Student: The target is 50S ribosomal protein L23 from the PVC group: MKDDVDRQYTLRVDVRANKHQIRQAVEELFPKVKVASVNTSRMNGKTKRARTRVAGRTSDWKKAVITLKEGEIELL

The starting antibody Fv, numbered sequentially along each chain, is: VH: QVQLQESGPGLVKPSQTLSLTCSFSGFSFQYVFQLIGWIRQPSGKGLEWLAYILPHGYTAYNPSLKSRLTISKDTSKNQVSLKITSVTAADTAVYFCARTKNLSFAYWGQGTLVTVSS VL: DIQMTQSTSSLSASVGDRVTITCRASQRISDIFAWYQQKPGKAVKLLIYYVSYLESGVPSRFSGSGSGTDYTLTISSLQQEDFATYFCQQFSYGLYTFGQGTKLEIK

A model of the two together, with the target as the first chain:
Amino acid sequence: MKDDVDRQYTLRVDVRANKHQIRQAVEELFPKVKVASVNTSRMNGKTKRARTRVAGRTSDWKKAVITLKEGEIELL
Amino acid sequence: QVQLQESGPGLVKPSQTLSLTCSFSGFSFQYVFQLIGWIRQPSGKGLEWLAYILPHGYTAYNPSLKSRLTISKDTSKNQVSLKITSVTAADTAVYFCARTKNLSFAYWGQGTLVTVSS
Amino acid sequence: DIQMTQSTSSLSASVGDRVTITCRASQRISDIFAWYQQKPGKAVKLLIYYVSYLESGVPSRFSGSGSGTDYTLTISSLQQEDFATYFCQQFSYGLYTFGQGTKLEIK
């Protein structure tokens, strides 16, 4: 029975970022890291509460789940 | 609204340590692509990147200045600090703090002038 | 150890002109490349990120392009408010480098 899971990290990124840009950003920020895969989902912004009839909304964003094949992201 | 504001001593004598503080608001400093960094600009000259810090404490420094620089954070105060040791006249500049979006500096403070003079 | 060179330090142009500002890297760099505008007495402003993406609130007359070592910022029809200094910036191997700047002067 194998209990290990690939190292995965969830990132919030710009909705316009594609998977290649996200991979590049991770590997440039953490030079010892190599990315195996990037999975993305577009996420809706949150609706702000308001006293008026006009409600605000926070910006949409992209969820990126990064799976590493080399290295780890040091969080210390 | 994302806001950053620098504070510093204004005047520092040569050989002393320059200490700068960036106070920020309008975001949670918790996402990996939200770096807070320091950039300086000597009068009439270009921009020079000095350092950045990630929310979890990872730091990086301009290699030409690394031995003199220390960047740190106090998340409870929404502050990031920079120290520059052994200053000379060459360290006279306007100092900016800035926060990235997708690793580009999207939000800048107004800058604070630091003069190194005896 | 990447250097970014803006070969033109000062450029004069008239309102309505098409202006191109160039930036050359000393080696191939990542697509994490940006252009900034600095006006006297104003905060530095991000214009372009990821080589060609227009930052929110930036007029569409600004555009960016390039790859490898050669990058350009283009203003398709220069306006009086575009008088400023323009800086390029790269990010590779965990390190930022800015170009020296190009001051755009209105004739």

Tutor: The structures, and every verdict on whether a swap strengthens, weakens or maintains binding, come from computation rather than measurement.

Student: What happens with the heavy-chain swaps H:His56 to Val and H:Tyr58 to Leu?

Tutor: They are expected to hurt badly. The original rings lie against the target's Leu75 and Phe30, respectively; target residues carry no prefix. Smaller, branched side chains may cover that greasy patch poorly, but this candidate cannot be placed reliably, so its contacts are unknown.

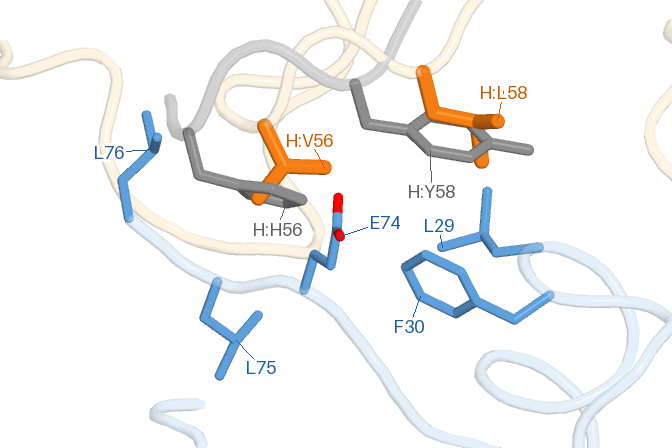
H:His56 to Val and H:Tyr58 to Leu near Phe30 and Leu75, with old side chains gray, new ones orange and target residues blue. Only one of the repeated predictions is pictured each time, with dashes for its possible hydrogen bonds; a bond that most other predictions lack is treated as absent in the text.

Student: And on the light chain, L:Ser30 to Tyr with L:Ser92 to His?

Tutor: That pair is expected to hurt. L:Tyr30 touches Gln24 and Glu28 as the serine does, and L:His92 turns a glancing contact with Glu28 into a hydrogen bond. However, the L:Asp31 backbone loses its hydrogen bond to Gln24, so the added bulk may displace the loop.

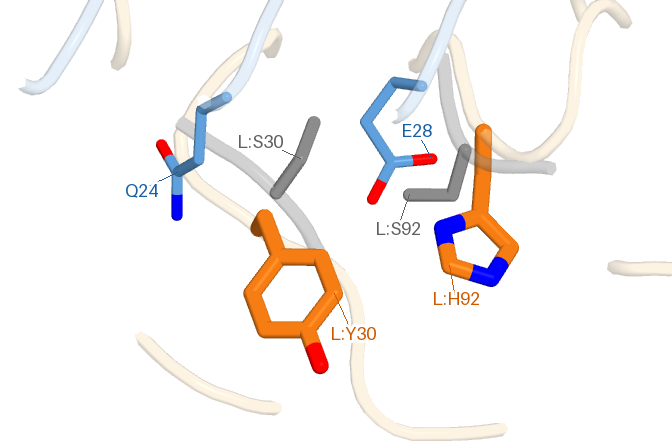
L:Ser30 to Tyr and L:Ser92 to His beside target Gln24 and Glu28.

Student: How about H:Val32 to Phe and H:Asn102 to Leu?

Tutor: These are expected to help, and the candidate becomes the template for further swaps and comparisons. H:Phe32 keeps valine's contacts with Leu11 and Phe30 and also reaches Leu29 and Leu75. H:Leu102 rests on Ala17, whereas asparagine only grazes Val13 and Asp14. Fuller hydrophobic burial probably outweighs some lost contacts elsewhere, though neither swap can be credited alone.

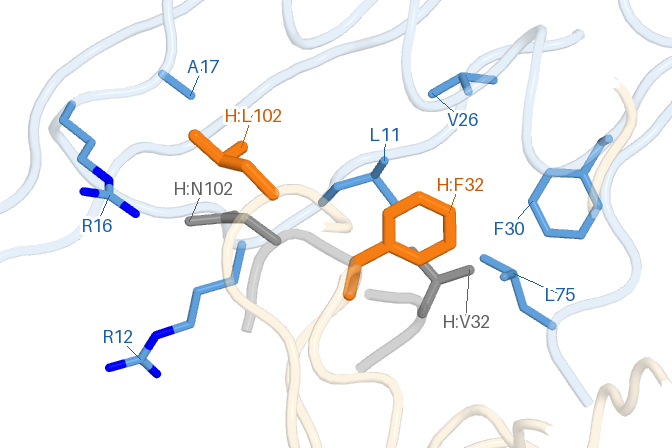
H:Val32 to Phe and H:Asn102 to Leu with target Leu11, Ala17, Phe30 and Leu75.

Student: What about H:Tyr58 to Lys with H:Lys101 to Asn?

Tutor: This is expected to help too, so both join the template. H:Lys58 still lies against Phe30, presumably through its hydrocarbon stem. H:Lys101 contacts Asp14 and Arg16, putting like charges close together, while the neutral asparagine only skims them. Relief of repulsion with Arg16 is a plausible contribution, as is a new hydrogen bond from L:Asp31 to Gln24.

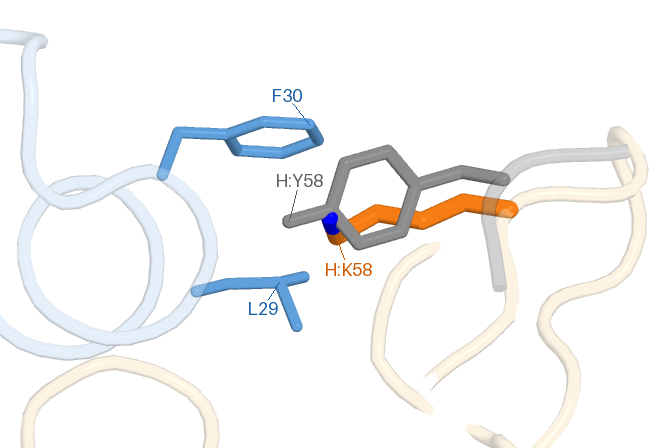
H:Tyr58 to Lys beside target Leu29 and Phe30.

Student: Suppose we take H:His56 to Tyr and H:Leu102 to Tyr?

Tutor: The combination is expected to hurt. H:Tyr56 meets Leu75 more fully than histidine does, and H:Tyr102 keeps Ala17 while hydrogen bonding to the backbone of Gln21 and Ile22. The bond from L:Asp31 to Gln24 disappears, but the contacts do not clearly explain the decline.

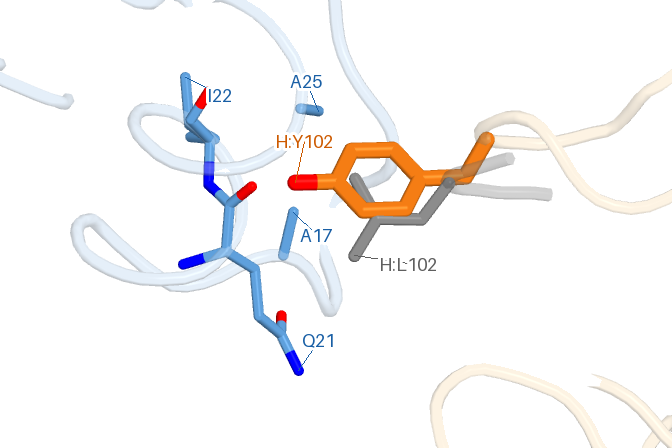
H:Leu102 to Tyr near target Ala17, Gln21 and Ile22.

Student: How do H:Phe33 to Tyr and L:Tyr53 to Trp fare?

Tutor: They are expected to hurt a great deal. H:Phe33 nestles among Val13, Ile22, Ala25, Val26 and Leu29, between a strand and a helix. Tyrosine instead lies by Arg12 and Val13 and bonds to the Asp14 backbone, suggesting that its hydroxyl is unwelcome in the oily pocket. L:Trp53 gains contact with Arg16 and Gln21, but its own effect cannot be separated.

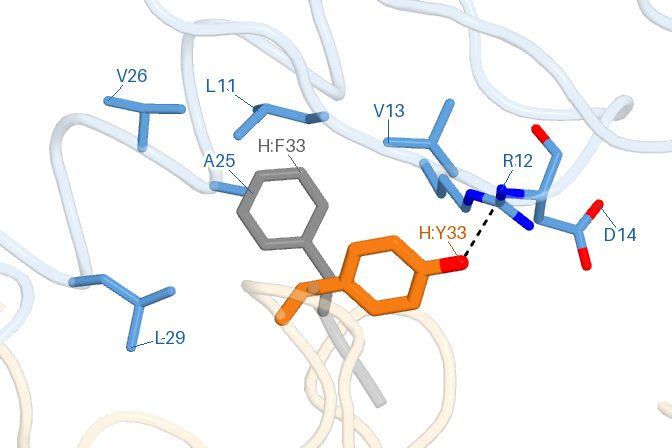
H:Phe33 to Tyr among target Val13, Asp14, Ala25, Val26 and Leu29.

Student: What do H:Tyr31 to Ala and H:Tyr52 to Asn do?

Tutor: Binding is expected to stay about the same, and the template stands. Alanine keeps Arg12 but gives up Val13 and Trp61, while H:Asn52 loses the contact with Leu29. Those rings seem to contribute less than their contacts suggest.

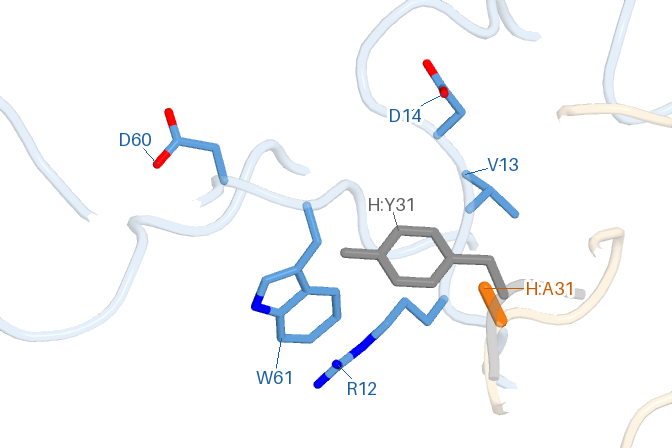
H:Tyr31 to Ala near target Arg12, Val13 and Trp61.

Student: And L:Ile32 to Val together with L:Tyr50 to Ile?

Tutor: This candidate is expected to hurt severely. The shorter valine scarcely reaches Ala25 and Glu28, where isoleucine sits snugly. L:Ile50 still touches Gln21 but lacks tyrosine's hydrogen bond to its backbone and the contact with Gln24. Hydrogen bonds from H:Phe32 to Arg12 and L:Asp31 to Gln24 also vanish, hinting at a wider loosening.

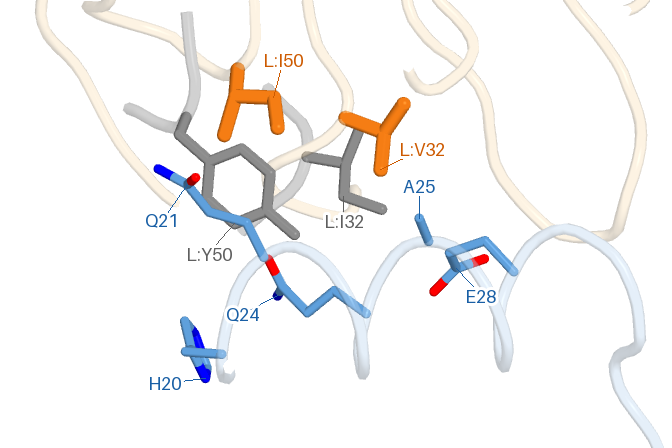
L:Tyr50 to Ile and L:Ile32 to Val with target Gln21, Gln24, Ala25 and Glu28.

Student: What follows from H:Tyr52 to Met and L:Asp31 to Tyr?

Tutor: They are expected to hurt. Methionine only brushes Leu29, and L:Tyr31 trades aspartate's hydrogen bond to Gln24 for a faint touch. Since losing H:Tyr52 is tolerated in an earlier pair, suspicion leans toward the light-chain swap, although heavy-chain contacts with the helix also rearrange.

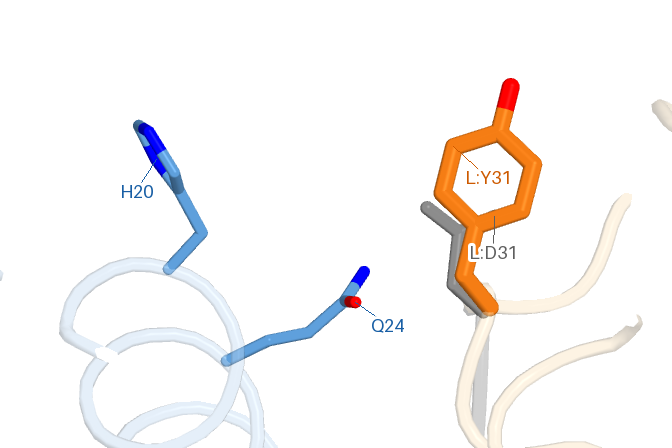
L:Asp31 to Tyr beside target His20 and Gln24.

Student: How about L:Tyr53 to Leu and L:Phe91 to His?

Tutor: These swaps are also expected to hurt. Either side chain at L:53 is marginal to the interface here. L:Phe91 leans on Glu28 and Leu29, while histidine retains only Glu28. A smaller, more polar ring is probably a poorer partner for that leucine.

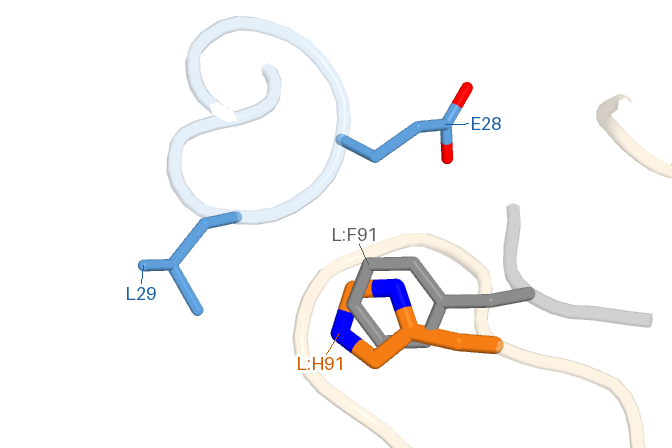
L:Phe91 to His near target Glu28 and Leu29.

Student: What is the verdict on H:Gln30 to Glu with H:Leu35 to Ala?

Tutor: They are expected to help, and both enter the template. Glutamine hardly reaches Arg12 on the target's strand, whereas the similarly sized but negative glutamate forms a salt bridge with it. Neither leucine nor alanine at H:35 makes steady target contact here. The charge pairing is the visible explanation, though an indirect effect of alanine remains possible.

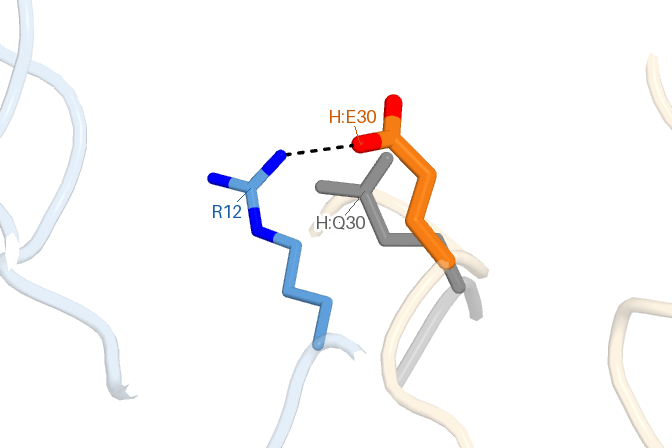
H:Gln30 to Glu beside target Arg12.

Student: And H:Phe32 to Leu plus L:Tyr49 to Trp?

Tutor: That is expected to hurt. Leucine holds Leu11 and Phe30 but loses Leu75 and the backbone pairing with Arg12, and neighboring H:Tyr31 sheds contacts too. Either ring at framework position L:49 rests against Arg16. Together with the earlier valine, this suggests that H:32 benefits from phenylalanine's reach.

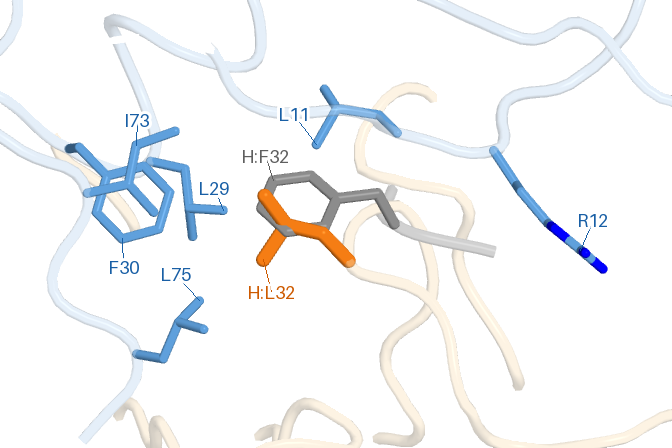
H:Phe32 to Leu among target Leu11, Arg12, Phe30 and Leu75.

Student: What about L:Ser30 to Gly and L:Ile32 to Pro?

Tutor: Little difference is expected, so the template is unchanged. Glycine has less contact with Glu28 than serine, and proline keeps Glu28 but loses Ala25. A new hydrogen bond from L:Asp31 to His20 may compensate. Isoleucine thus looks replaceable, which points tentatively to the loss of L:Tyr50 in the earlier pair.

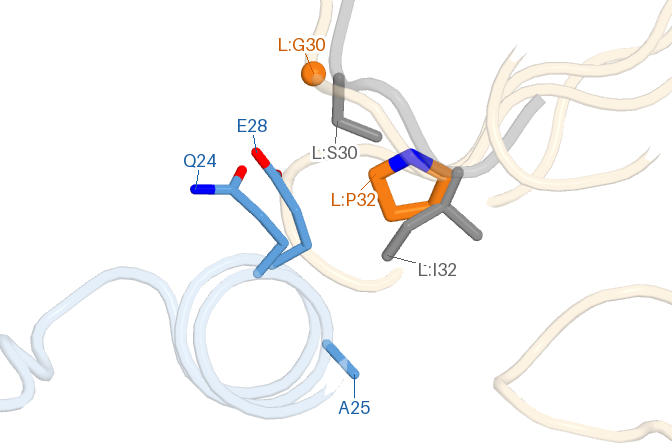
L:Ile32 to Pro and L:Ser30 to Gly near target Gln24, Ala25 and Glu28.

Student: How does L:Ser30 to Arg do alongside L:Ser92 to His?

Tutor: The pair is expected to hurt greatly. Where serine simply touches Glu28, arginine forms salt bridges with Glu27 and Glu28, while L:92 remains at the fringe of Glu28. These contacts do not explain the result. Both candidates containing L:His92 fall behind, but both also enlarge L:30, so the cause is unresolved.

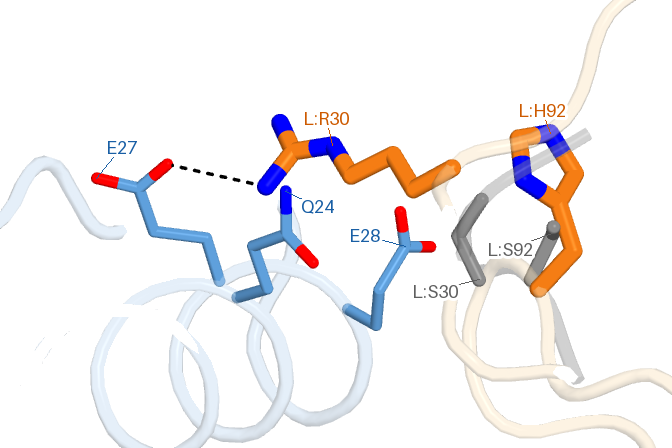
L:Ser30 to Arg and L:Ser92 to His with target Gln24, Glu27 and Glu28.

Student: What happens with L:Tyr50 to Leu and L:Glu55 to Asp?

Tutor: They are expected to hurt. Like isoleucine, leucine touches Gln21 but has no hydroxyl to bond to its backbone. Aspartate keeps glutamate's charge yet loses the salt bridge with Arg16, probably because it is one carbon shorter. Either loss could matter.

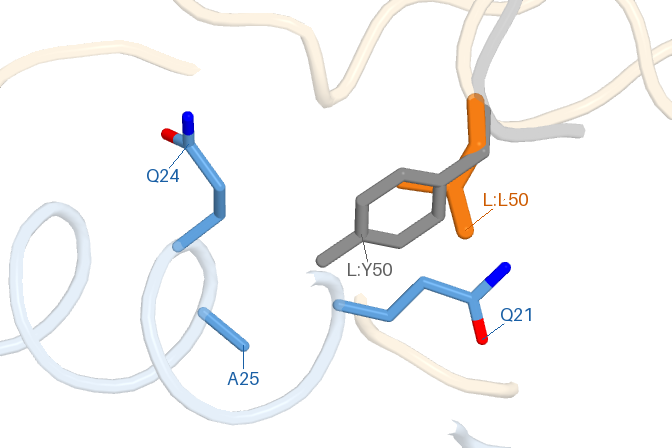
L:Tyr50 to Leu beside target Gln21, Gln24 and Ala25.

Student: And H:Leu54 to Tyr with H:Leu102 to Val?

Tutor: This pairing is expected to hurt as well. Tyrosine contacts Leu29 just as leucine does, while H:Val102 keeps Gln21 but loses Ala17. Valine may be too short to span both, though a cost from the bulkier H:54 cannot be excluded.

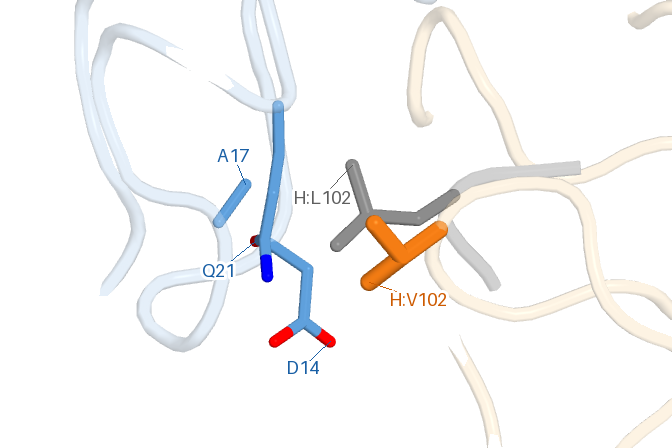
H:Leu102 to Val near target Asp14, Ala17 and Gln21.

Student: Which design comes out best overall?

Tutor: The template carrying H:Gln30 to Glu, H:Val32 to Phe, H:Leu35 to Ala, H:Tyr58 to Lys, H:Lys101 to Asn and H:Asn102 to Leu, with the light chain unchanged. It is predicted to bind far better than the start, with a confidently modelled interface. Its sequence is: VH: QVQLQESGPGLVKPSQTLSLTCSFSGFSFEYFFQAIGWIRQPSGKGLEWLAYILPHGKTAYNPSLKSRLTISKDTSKNQVSLKITSVTAADTAVYFCARTNLLSFAYWGQGTLVTVSS VL: DIQMTQSTSSLSASVGDRVTITCRASQRISDIFAWYQQKPGKAVKLLIYYVSYLESGVPSRFSGSGSGTDYTLTISSLQQEDFATYFCQQFSYGLYTFGQGTKLEIK

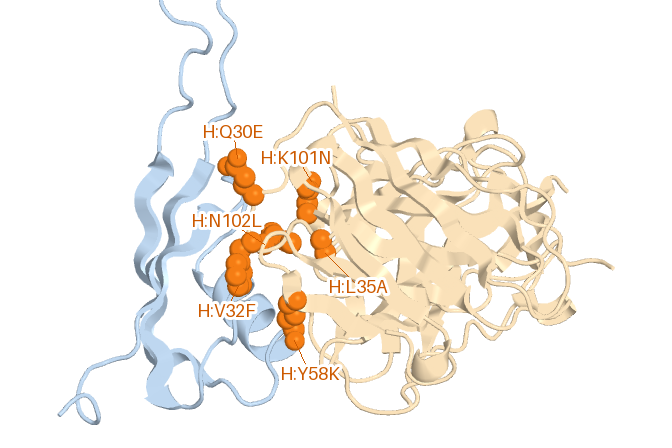
The whole final complex, with the target pale blue, the binder pale orange and side chains that differ from the start as orange spheres.

Student: So what does this target want from a binder?

Tutor: The predictions favor a hydrophobic center, with phenylalanine at H:32 spanning Leu11, Phe30 and Leu75, and phenylalanine at H:33 tucked between Val13 and the helix. Leucine at H:102 suits Ala17 and Gln21, and phenylalanine at L:91 covers Leu29.

Around that center they favor matched polar partners: glutamate at H:30 for Arg12, glutamate at L:55 and a neutral H:101 near Arg16, tyrosine at L:50 for the Gln21 backbone, and aspartate at L:31 for Gln24. The backbone of L:Tyr93 and L:Gly94 holds Glu28, while the rings at H:31 and H:52 appear more dispensable.

They disfavor a hydroxyl at H:33, smaller side chains at H:32, aliphatic replacements at L:50 or at H:56 and H:58 together, and bulk at L:30 combined with histidine at L:92. Because the swaps come in pairs, each single-position preference is an inference, and an added hydrogen bond or salt bridge does not by itself ensure better predicted binding.